# Fitting an antibody to a thioesterase surface

This site poses a problem of mixed chemistry: acidic and basic side chains lie among hydrophobic patches and exposed backbone, spread over a helix, several strands and their loops. The target is a thioesterase domain-containing protein from Bacteroidota, and the binder is an antibody Fv.

Target sequence: MKNHFKKLEEMYLKANINSIVFDSSTILIKEGEAKISLNVSEKYFHALGAIHGCVYFKLLDDAAYFSVSSIVKDYFILTTSFQINILKPVKRGQIHAIGKVKFSSKNLFTAQSSLFNEQGVEVAFGTGNFVLSKSELTKNIGY

Starting binder: VH: QVQLQQPGAEVVKPGASVRLSCKASGYIFGYFEINWVKQRPGQGLEWIGNIVPKYGTTNHNEKFKSKATLTADTSSSTAYMQLSSLTSDDSAVYYCARGLGLYDFLAYWGQGTTLTVSS VL: DVQMTQSPASLSVSVGETVTITCRASENLLKNLAWYQQKQGKSPQLLVYAISRLAAGVPSRFSGSGSGTQYSLKINSLQSEDFGSYYCQHETADSVTFGSGTKLEIK

Backbone model:
């Protein structure tokens, strides 16, 4: 189990979107839970000078996704739906997403996630549904 | 503005228990993990455990699992560590610390409480 | 459990010198590596997090680097306020581990 979590963290950090675009990201995984941080940067801003809605989604989906992936050995999972609620703008500081598995079965999973600013205020939350895929977790994808 | 306040010293007898406090201010207390760290005289830093105050969920260094009990009171923004069955090995400085964010890298430290276990 | 050994255990140096402190881990730490400074009689202070990012207010003469199982803290042009003890630290979702420590003394 702990070797699986480290491999998932490495896979996350090696993925180009995280290593190049979201390059301040950190990730910590344990059974049924994932925590992701990001330093806010102007490169993530929409025209009015706050993080774009896609940044909220990316962090919430990733945290929920990896909370599920933590309990799924050997196979990649796929997001089938994700609903988000954006509550507050974010303009600076470090933000943190926490994802937790809510429901699991053989092939279907549900997880919830919350995003917090550096003052501890919840700025967004979401719920996602995931399915088991036939694609294996391998070294080629950073696992 | 983030501050963690600890009493400076505690003196207790062997075999007793003590409850050390860590009062937080300057932020919303409940979601930030509070970590406890031991440092014996002239020695390095040793992590004891942490707590998420709002949920009461804890993690412990296995070495301290039976020695330390971690609690928190969100209404007073105070974290507590109770140390039981005290011996001279428990004489140390005890720090509380909070991460840069909710759970990472310990950016904010209390001044530490010096515990002396003495007959 | 992750074990972290620092080298050197102690070092005597003069103001203005450049030093490097090394942290060696029993496993890959990924990004979860920090450095702390502790002056005598005081609490530890975060210097570097996520391998190479400086904490707020930390002078640019401090820098962190490394990957895999070996990490370094470099201090360029030491100042008198830099003497004290230095610790590396690793964190997982449910544990925290500190390195063995390095004492930096004035000579």
């Amino acid at each position: 189990m702990k070797n699986h979590f480290k491999k998932l963290e490495e896979m996350y950090l090696k993925a180009n979107i995280n290593s190049i675009v979201f390059d301040s990201s950190t990730i910590l995984i344990k059974e049924g839970e994932a925590k992701i941080s990001l330093n806010v940067s102007e490169k993530y801003f929409h025209a009015l000078g706050a993080i774009h809605g896609c940044v909220y989604f990316k962090l919430l989906d990733d945290a929920a996704y990896f909370s599920v992936s933590s309990i799924v050995k050997d196979y990649f999972i796929l997001t089938t739906s994700f609903q988000i609620n954006i509550l507050k703008p974010v303009k600076r500081g470090q933000i943190h997403a926490i994802g937790k598995v809510k429901f699991s079965s053989k092939n279907l999973f549900t997880a919830q996630s919350s995003l917090f600013n550096e003052q501890g205020v919840e700025v967004a939350f979401g719920t996602g549904n995931f399915v088991l895929s036939k694609s294996e977790l391998t070294k080629n994808i950073g696992y | 503005q983030v501050q963690l306040q600890q009493p400076g010293a505690e003196v207790v007898k062997p075999g007793a228990s003590v409850r050390l406090s860590c009062k937080a201010s300057g932020y919303i207390f409940g979601y930030f993990e509070i970590n406890w760290v031991k440092q014996r005289p002239g020695q390095g830093l040793e992590w004891i455990g942490n707590i998420v105050p709002k949920y009461g969920t804890t993690n412990h260094n296995e070495k301290f699992k039976s020695k330390a009990t971690l609690t928190a009171d969100t209404s007073s923004s105070t974290a507590y560590m109770q140390l039981s069955s005290l011996t001279s090995d428990d004489s140390a400085v005890y720090y509380c610390a909070r991460g840069l964010g909710l759970y990472d890298f310990l950016a904010y430290w209390g001044q530490g409480t010096t515990l002396t276990v003495s007959s | 459990d992750v074990q972290m050994t620092q080298s050197p255990a102690s070092l005597s140096v003069s103001v203005g010198e450049t030093v490097t402190i090394t942290c060696r881990a029993s496993e890959n730490l990924l990004k979860n590596l920090a450095w702390y400074q502790q002056k005598q009689g005081k609490s530890p202070q975060l210097l570097v997090y996520a391998i190479s990012r400086l904490a707020a207010g930390v002078p640019s003469r401090f820098s962190g680097s490394g990957s895999g199982t070996q990490y370094s803290l470099k201090i360029n042009s030491l100042q008198s306020e830099d003497f004290g003890s230095y610790y590396c630290q690793h964190e997982t979702a449910d544990s925290v581990t500190f390195g063995s420590g390095t004492k930096l003394e004035i000579k």

Every structure and binding outcome here comes from computation, not measurement. Numbering runs sequentially along each chain rather than following an antibody scheme. Each variant is built on and compared with the current lead, initially the starting binder, and its edits are kept only if it takes the lead.

## CDR-L1 and the target helix

Q: Light-chain Asn32 grazes the target's Glu9, Thr26, Ile27 and Leu28. Does N32E strengthen predicted binding?

A: No, predicted binding gets much weaker. Glu32 rests against target Leu28, and light-chain Tyr49 loses its hydrogen bond to target Asn39. A carboxylate probably sits poorly between hydrophobic side chains and the acidic Glu9.

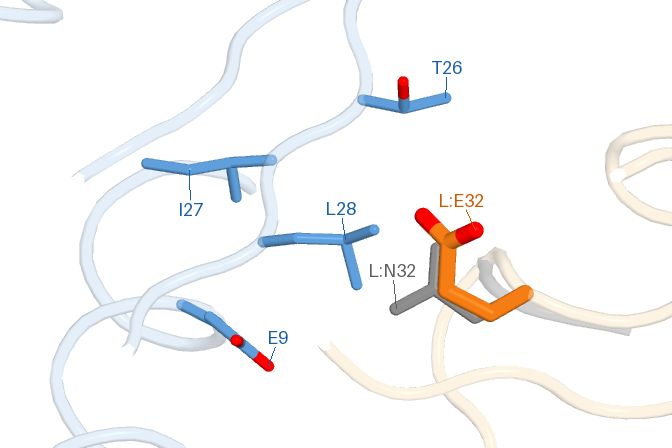
Light-chain N32E near target Glu9, Thr26, Ile27 and Leu28, with the old side chain gray, the new one orange and target residues blue. Dashes in these pictures mark polar contacts in a single prediction; a bond that most other predictions lack is treated as absent in the text.

Q: Should light-chain N32F, at that same lightly touching position, be considered a gain-of-binding variant?

A: No, it is predicted to be about neutral. The ring packs against target Thr26, Ile27 and Leu28, but light-chain Tyr49, Arg53 and Glu91 each lose a contact. These changes may cancel out.

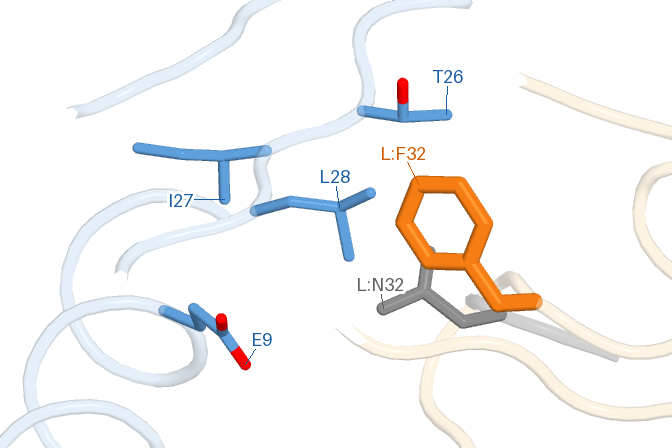
Light-chain N32F beside target Glu9, Thr26, Ile27 and Leu28.

Q: Light-chain Leu30 lies against Lys6, Glu9, Glu10 and Leu13 of the target helix. Does L30R raise, lower or preserve predicted binding?

A: It roughly preserves it in the model. Arg30 forms a salt bridge with Glu9 and still touches Lys6 and Glu10, but gives up Leu13. Charge pairing seems only to make up for lost hydrophobic contact.

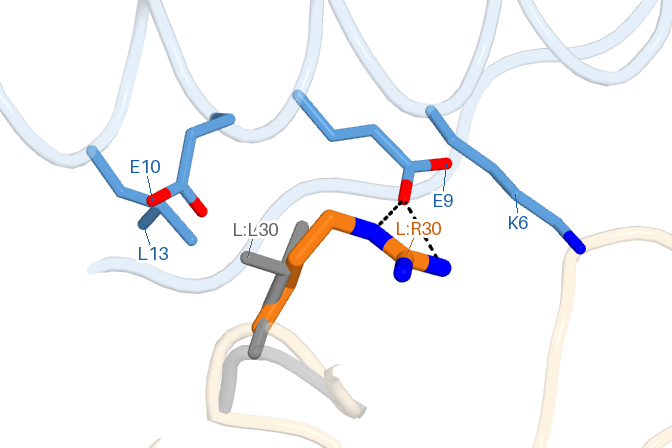
Light-chain L30R with target Lys6, Glu9, Glu10 and Leu13.

## The heavy-chain loops and the target strands

Q: Heavy-chain Leu102 contacts target His96 and Phe116. Its neighbor Tyr103 presses against target Leu28, Lys35 and His96 and hydrogen-bonds to the backbone of Lys35, Ile36 and Ser37. Is the predicted effect of L102M + Y103T on affinity positive, negative or null?

A: Positive, and this variant becomes the current lead. Thr103 only brushes target Thr26 and Ser37. Met102 adds contact with Ile98, and its backbone hydrogen-bonds to Lys35 and His96. Removing the bulky ring may let the loop settle against the strands, though this variant alone cannot separate the edits.

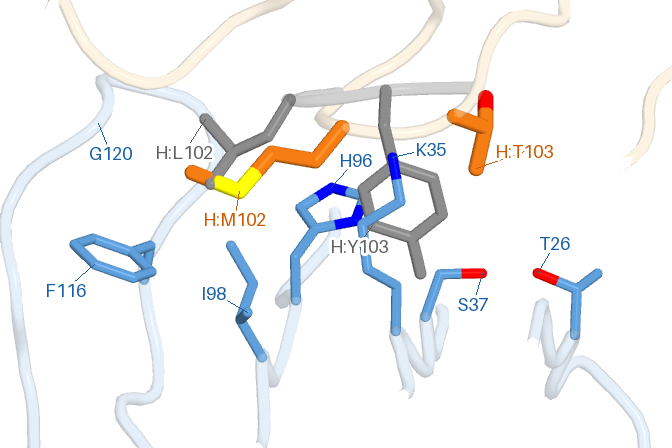
Heavy-chain L102M + Y103T among target Thr26, Lys35, Ser37, His96, Ile98, Phe116 and Gly120.

Q: Heavy-chain Tyr27 just reaches target Gln119, and heavy-chain Gly101 skims target Gln94 and His96. Does Y27L + G101A strengthen predicted binding?

A: No, predicted binding falls sharply. Leu27 makes no lasting contact, while Ala101 presses on His96. Heavy-chain Met102 loses both backbone hydrogen bonds, and heavy-chain Ile28 loses its backbone bond to Gln119. Either edit could be shifting the loops.

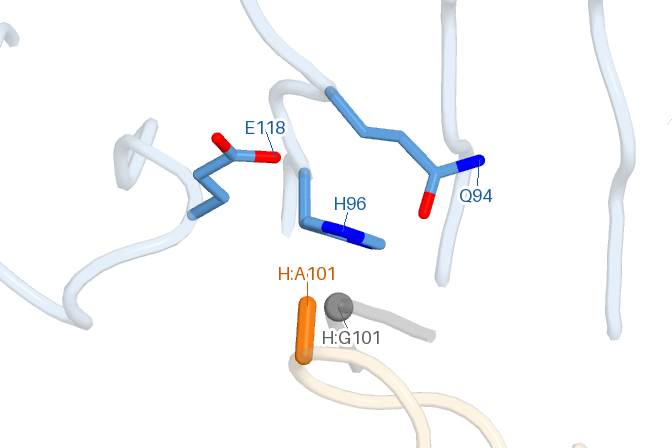
Heavy-chain G101A near target Gln94, His96 and Glu118.

Q: Should heavy-chain Y27L alone, replacing the ring that grazes target Gln119, be considered a gain-of-binding variant?

A: No, modelled binding is about unchanged, so the current lead stays. Leu27 also grazes Gln119. This points to G101A as the main cause of the previous loss: an added methyl group may crowd His96 or disfavor a backbone shape that glycine allows.

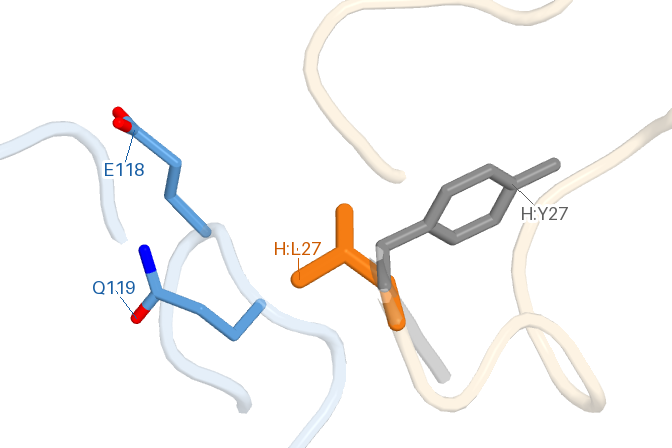
Heavy-chain Y27L near target Glu118 and Gln119.

## The two flanks of the site

Q: The backbone of light-chain Asn28 hydrogen-bonds to target Lys6. Does N28G raise, lower or preserve predicted binding?

A: It lowers it in the model. The hydrogen bond survives, but light-chain Leu30 no longer packs against Lys6. Glycine may leave the loop too flexible to hold its neighbor in place.

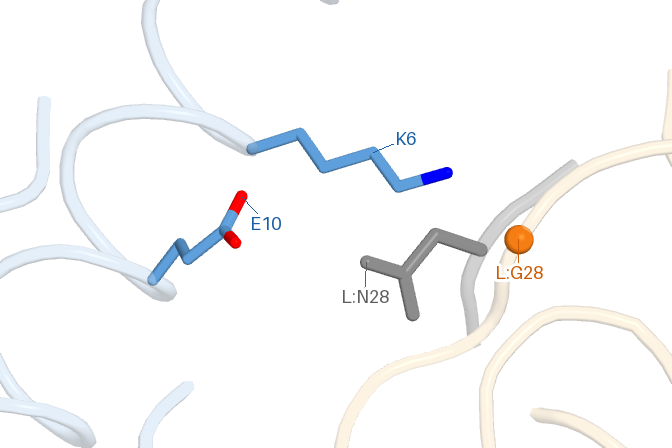
Light-chain N28G beside target Lys6 and Glu10.

Q: Heavy-chain Tyr31 rests on target Phe116. Light-chain Lys31 touches target Leu13 and hydrogen-bonds to the backbone of Asp23 and Ser25. Is the predicted effect of heavy-chain Y31P + light-chain K31V positive, negative or null?

A: Strongly negative. Pro31 leaves Phe116 and only skims Gly120. Val31 contacts Leu13 and Thr26, but has no amine to offer backbone carbonyls. Losing either the aromatic contact or the hydrogen bonds could explain the drop.

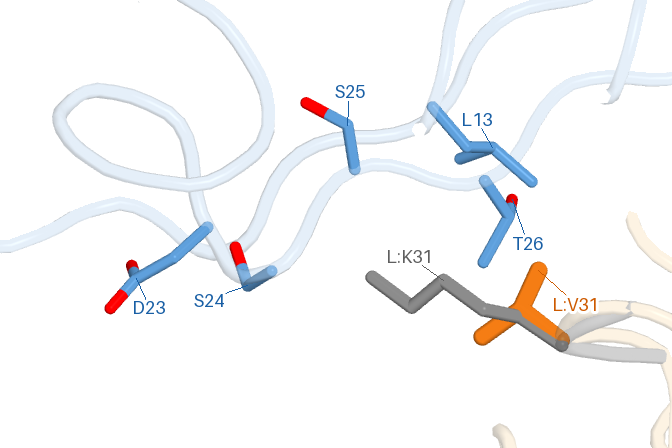
Light-chain K31V with target Leu13, Asp23, Ser24, Ser25 and Thr26.

Q: In the current lead, light-chain Asn32 lightly touches target Glu9, Ile27 and Leu28. Does N32E strengthen predicted binding in this background?

A: No, predicted binding is again far weaker. The model finds no reliable placement, so there are no new contacts to interpret. The repeated loss fits the idea that negative charge is unwelcome near Glu9.

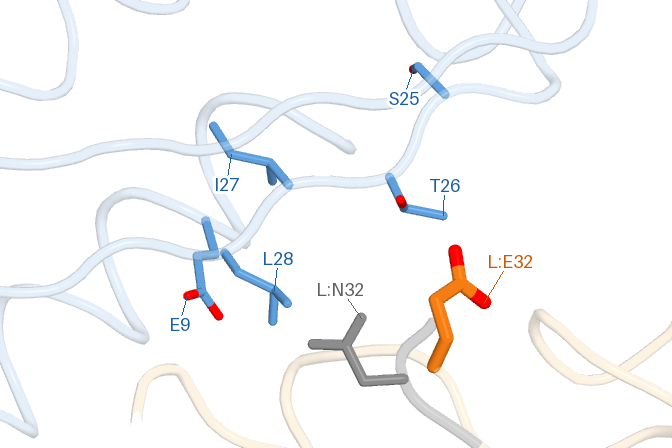
Light-chain N32E laid onto the earlier design's pose, near target Glu9, Ser25, Thr26, Ile27 and Leu28.

Q: Heavy-chain Tyr31 contacts target Phe116, and heavy-chain Leu100 contacts target Gln94. Should Y31E + L100A be considered a gain-of-binding variant?

A: No, it loses a great deal of predicted binding. Glu31 still reaches Phe116, while Ala100 only brushes Gln94, His96 and Glu118. A charge against an aromatic ring and a shortened hydrophobic side chain are both plausible costs.

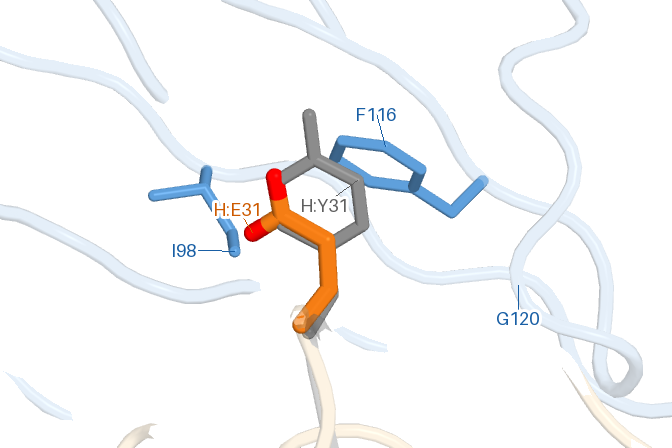
Heavy-chain Y31E near target Ile98, Phe116 and Gly120.

Q: Light-chain Asn32 skims target Glu9, Ile27 and Leu28, and light-chain Asp94 forms a salt bridge with target Lys2 in the current lead. Does N32Y + D94N raise, lower or preserve predicted binding?

A: The prediction is that it lowers it. Tyr32 packs against Leu13, Thr26 and Leu28 and hydrogen-bonds to the Ile27 backbone. Asn94 loses the salt bridge and just reaches Lys30. Since phenylalanine at position 32 is tolerated in the starting binder, the lost charge pair is a suspect, but neither edit is tested alone.

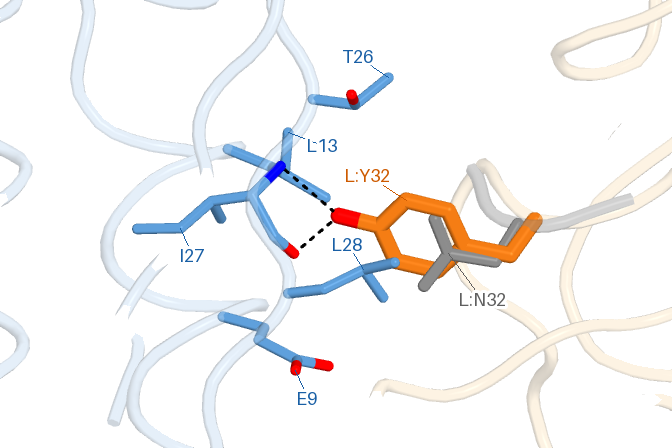
Light-chain N32Y among target Glu9, Leu13, Thr26, Ile27 and Leu28.

Q: Light-chain Leu30 covers target Lys6, Glu9, Glu10 and Leu13, and light-chain framework residue Tyr49 hydrogen-bonds to target Asn39. Is the predicted effect of L30I + Y49R positive, negative or null?

A: Strongly negative. The modelled complex is too uncertain to show new contacts, so the cause stays open. Isoleucine branches closer to the backbone than leucine, and arginine replaces a ring with a flexible charge, so either might disturb the fit.

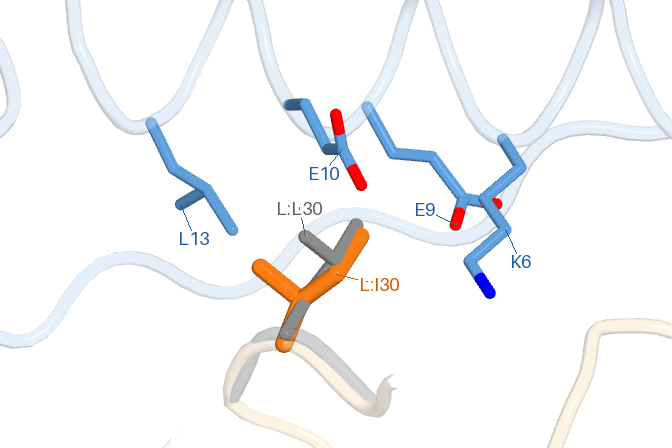
Light-chain L30I with target Lys6, Glu9, Glu10 and Leu13.

## CDR-H1 and CDR-H3

Q: Heavy-chain Gly26 makes glancing contact with target Gln119. Does G26R strengthen predicted binding?

A: No, predicted binding stays about the same. Arg26 is just as marginal a contact, probably because this rim position leaves its side chain in solvent.

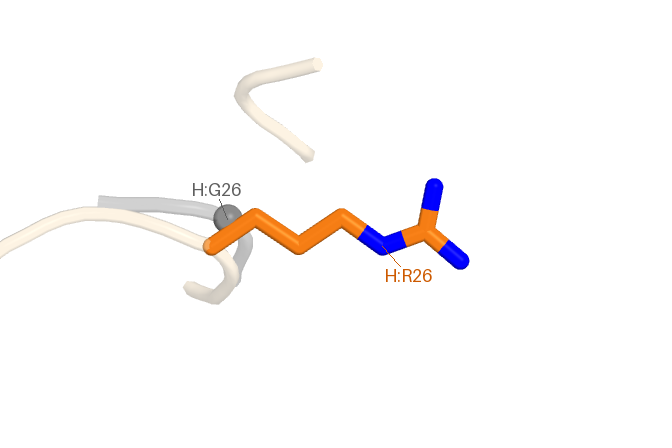
Heavy-chain G26R, with no target residue close enough to draw.

Q: Heavy-chain Met102 packs against target His96, Ile98 and Phe116, and its backbone hydrogen-bonds to Lys35 and His96. Should M102L be considered a gain-of-binding variant?

A: Yes, it gains predicted binding and becomes the current lead. Leu102 keeps the bond to His96 and nestles against His96, Ala97 and Ile98, while heavy-chain Phe32 picks up Phe116. The less flexible leucine may fit this strand better, although some other contacts are lost.

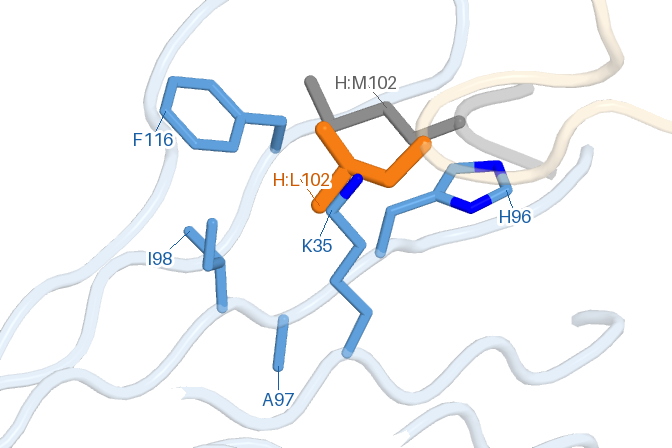
Heavy-chain M102L with target Lys35, His96, Ala97, Ile98 and Phe116.

## What this target wants

That last variant is the best overall, with far stronger predicted binding than the start and a confidently modelled interface. Because position 102 is leucine again, heavy-chain Y103T is its only net edit and accounts for the gain.

Final binder: VH: QVQLQQPGAEVVKPGASVRLSCKASGYIFGYFEINWVKQRPGQGLEWIGNIVPKYGTTNHNEKFKSKATLTADTSSSTAYMQLSSLTSDDSAVYYCARGLGLTDFLAYWGQGTTLTVSS VL: DVQMTQSPASLSVSVGETVTITCRASENLLKNLAWYQQKQGKSPQLLVYAISRLAAGVPSRFSGSGSGTQYSLKINSLQSEDFGSYYCQHETADSVTFGSGTKLEIK

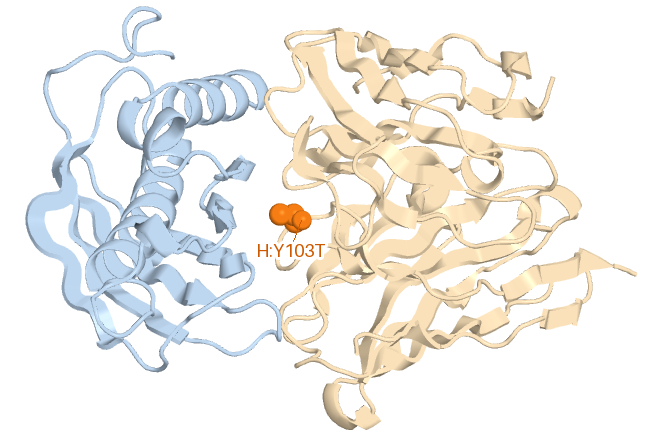
The final complex, with the target pale blue, the binder pale orange and the side chain that differs from the start as orange spheres.

In the heavy chain, the predictions favor threonine over tyrosine at 103, even though the ring makes more contacts. They favor leucine at 102 against the target's His96 to Ile98 strand, and apparently glycine at 101. Heavy-chain positions 26 and 27 tolerate the changes tried.

In the light chain, the predictions favor asparagine over glycine at 28 and accept leucine or arginine at 30, against the target helix. Light-chain position 32 accepts asparagine or phenylalanine, but glutamate should be avoided there.

More tentatively, since they change only in paired edits, the predictions favor keeping heavy-chain Tyr31 and Leu100 for packing against target Phe116 and Gln94. The same holds for light-chain Lys31 and Tyr49 as hydrogen-bond partners, and for light-chain Asp94 as a charge partner. Heavy-chain Glu33 and light-chain Glu27 form modelled salt bridges with target Lys35 and Lys6, but remain untested.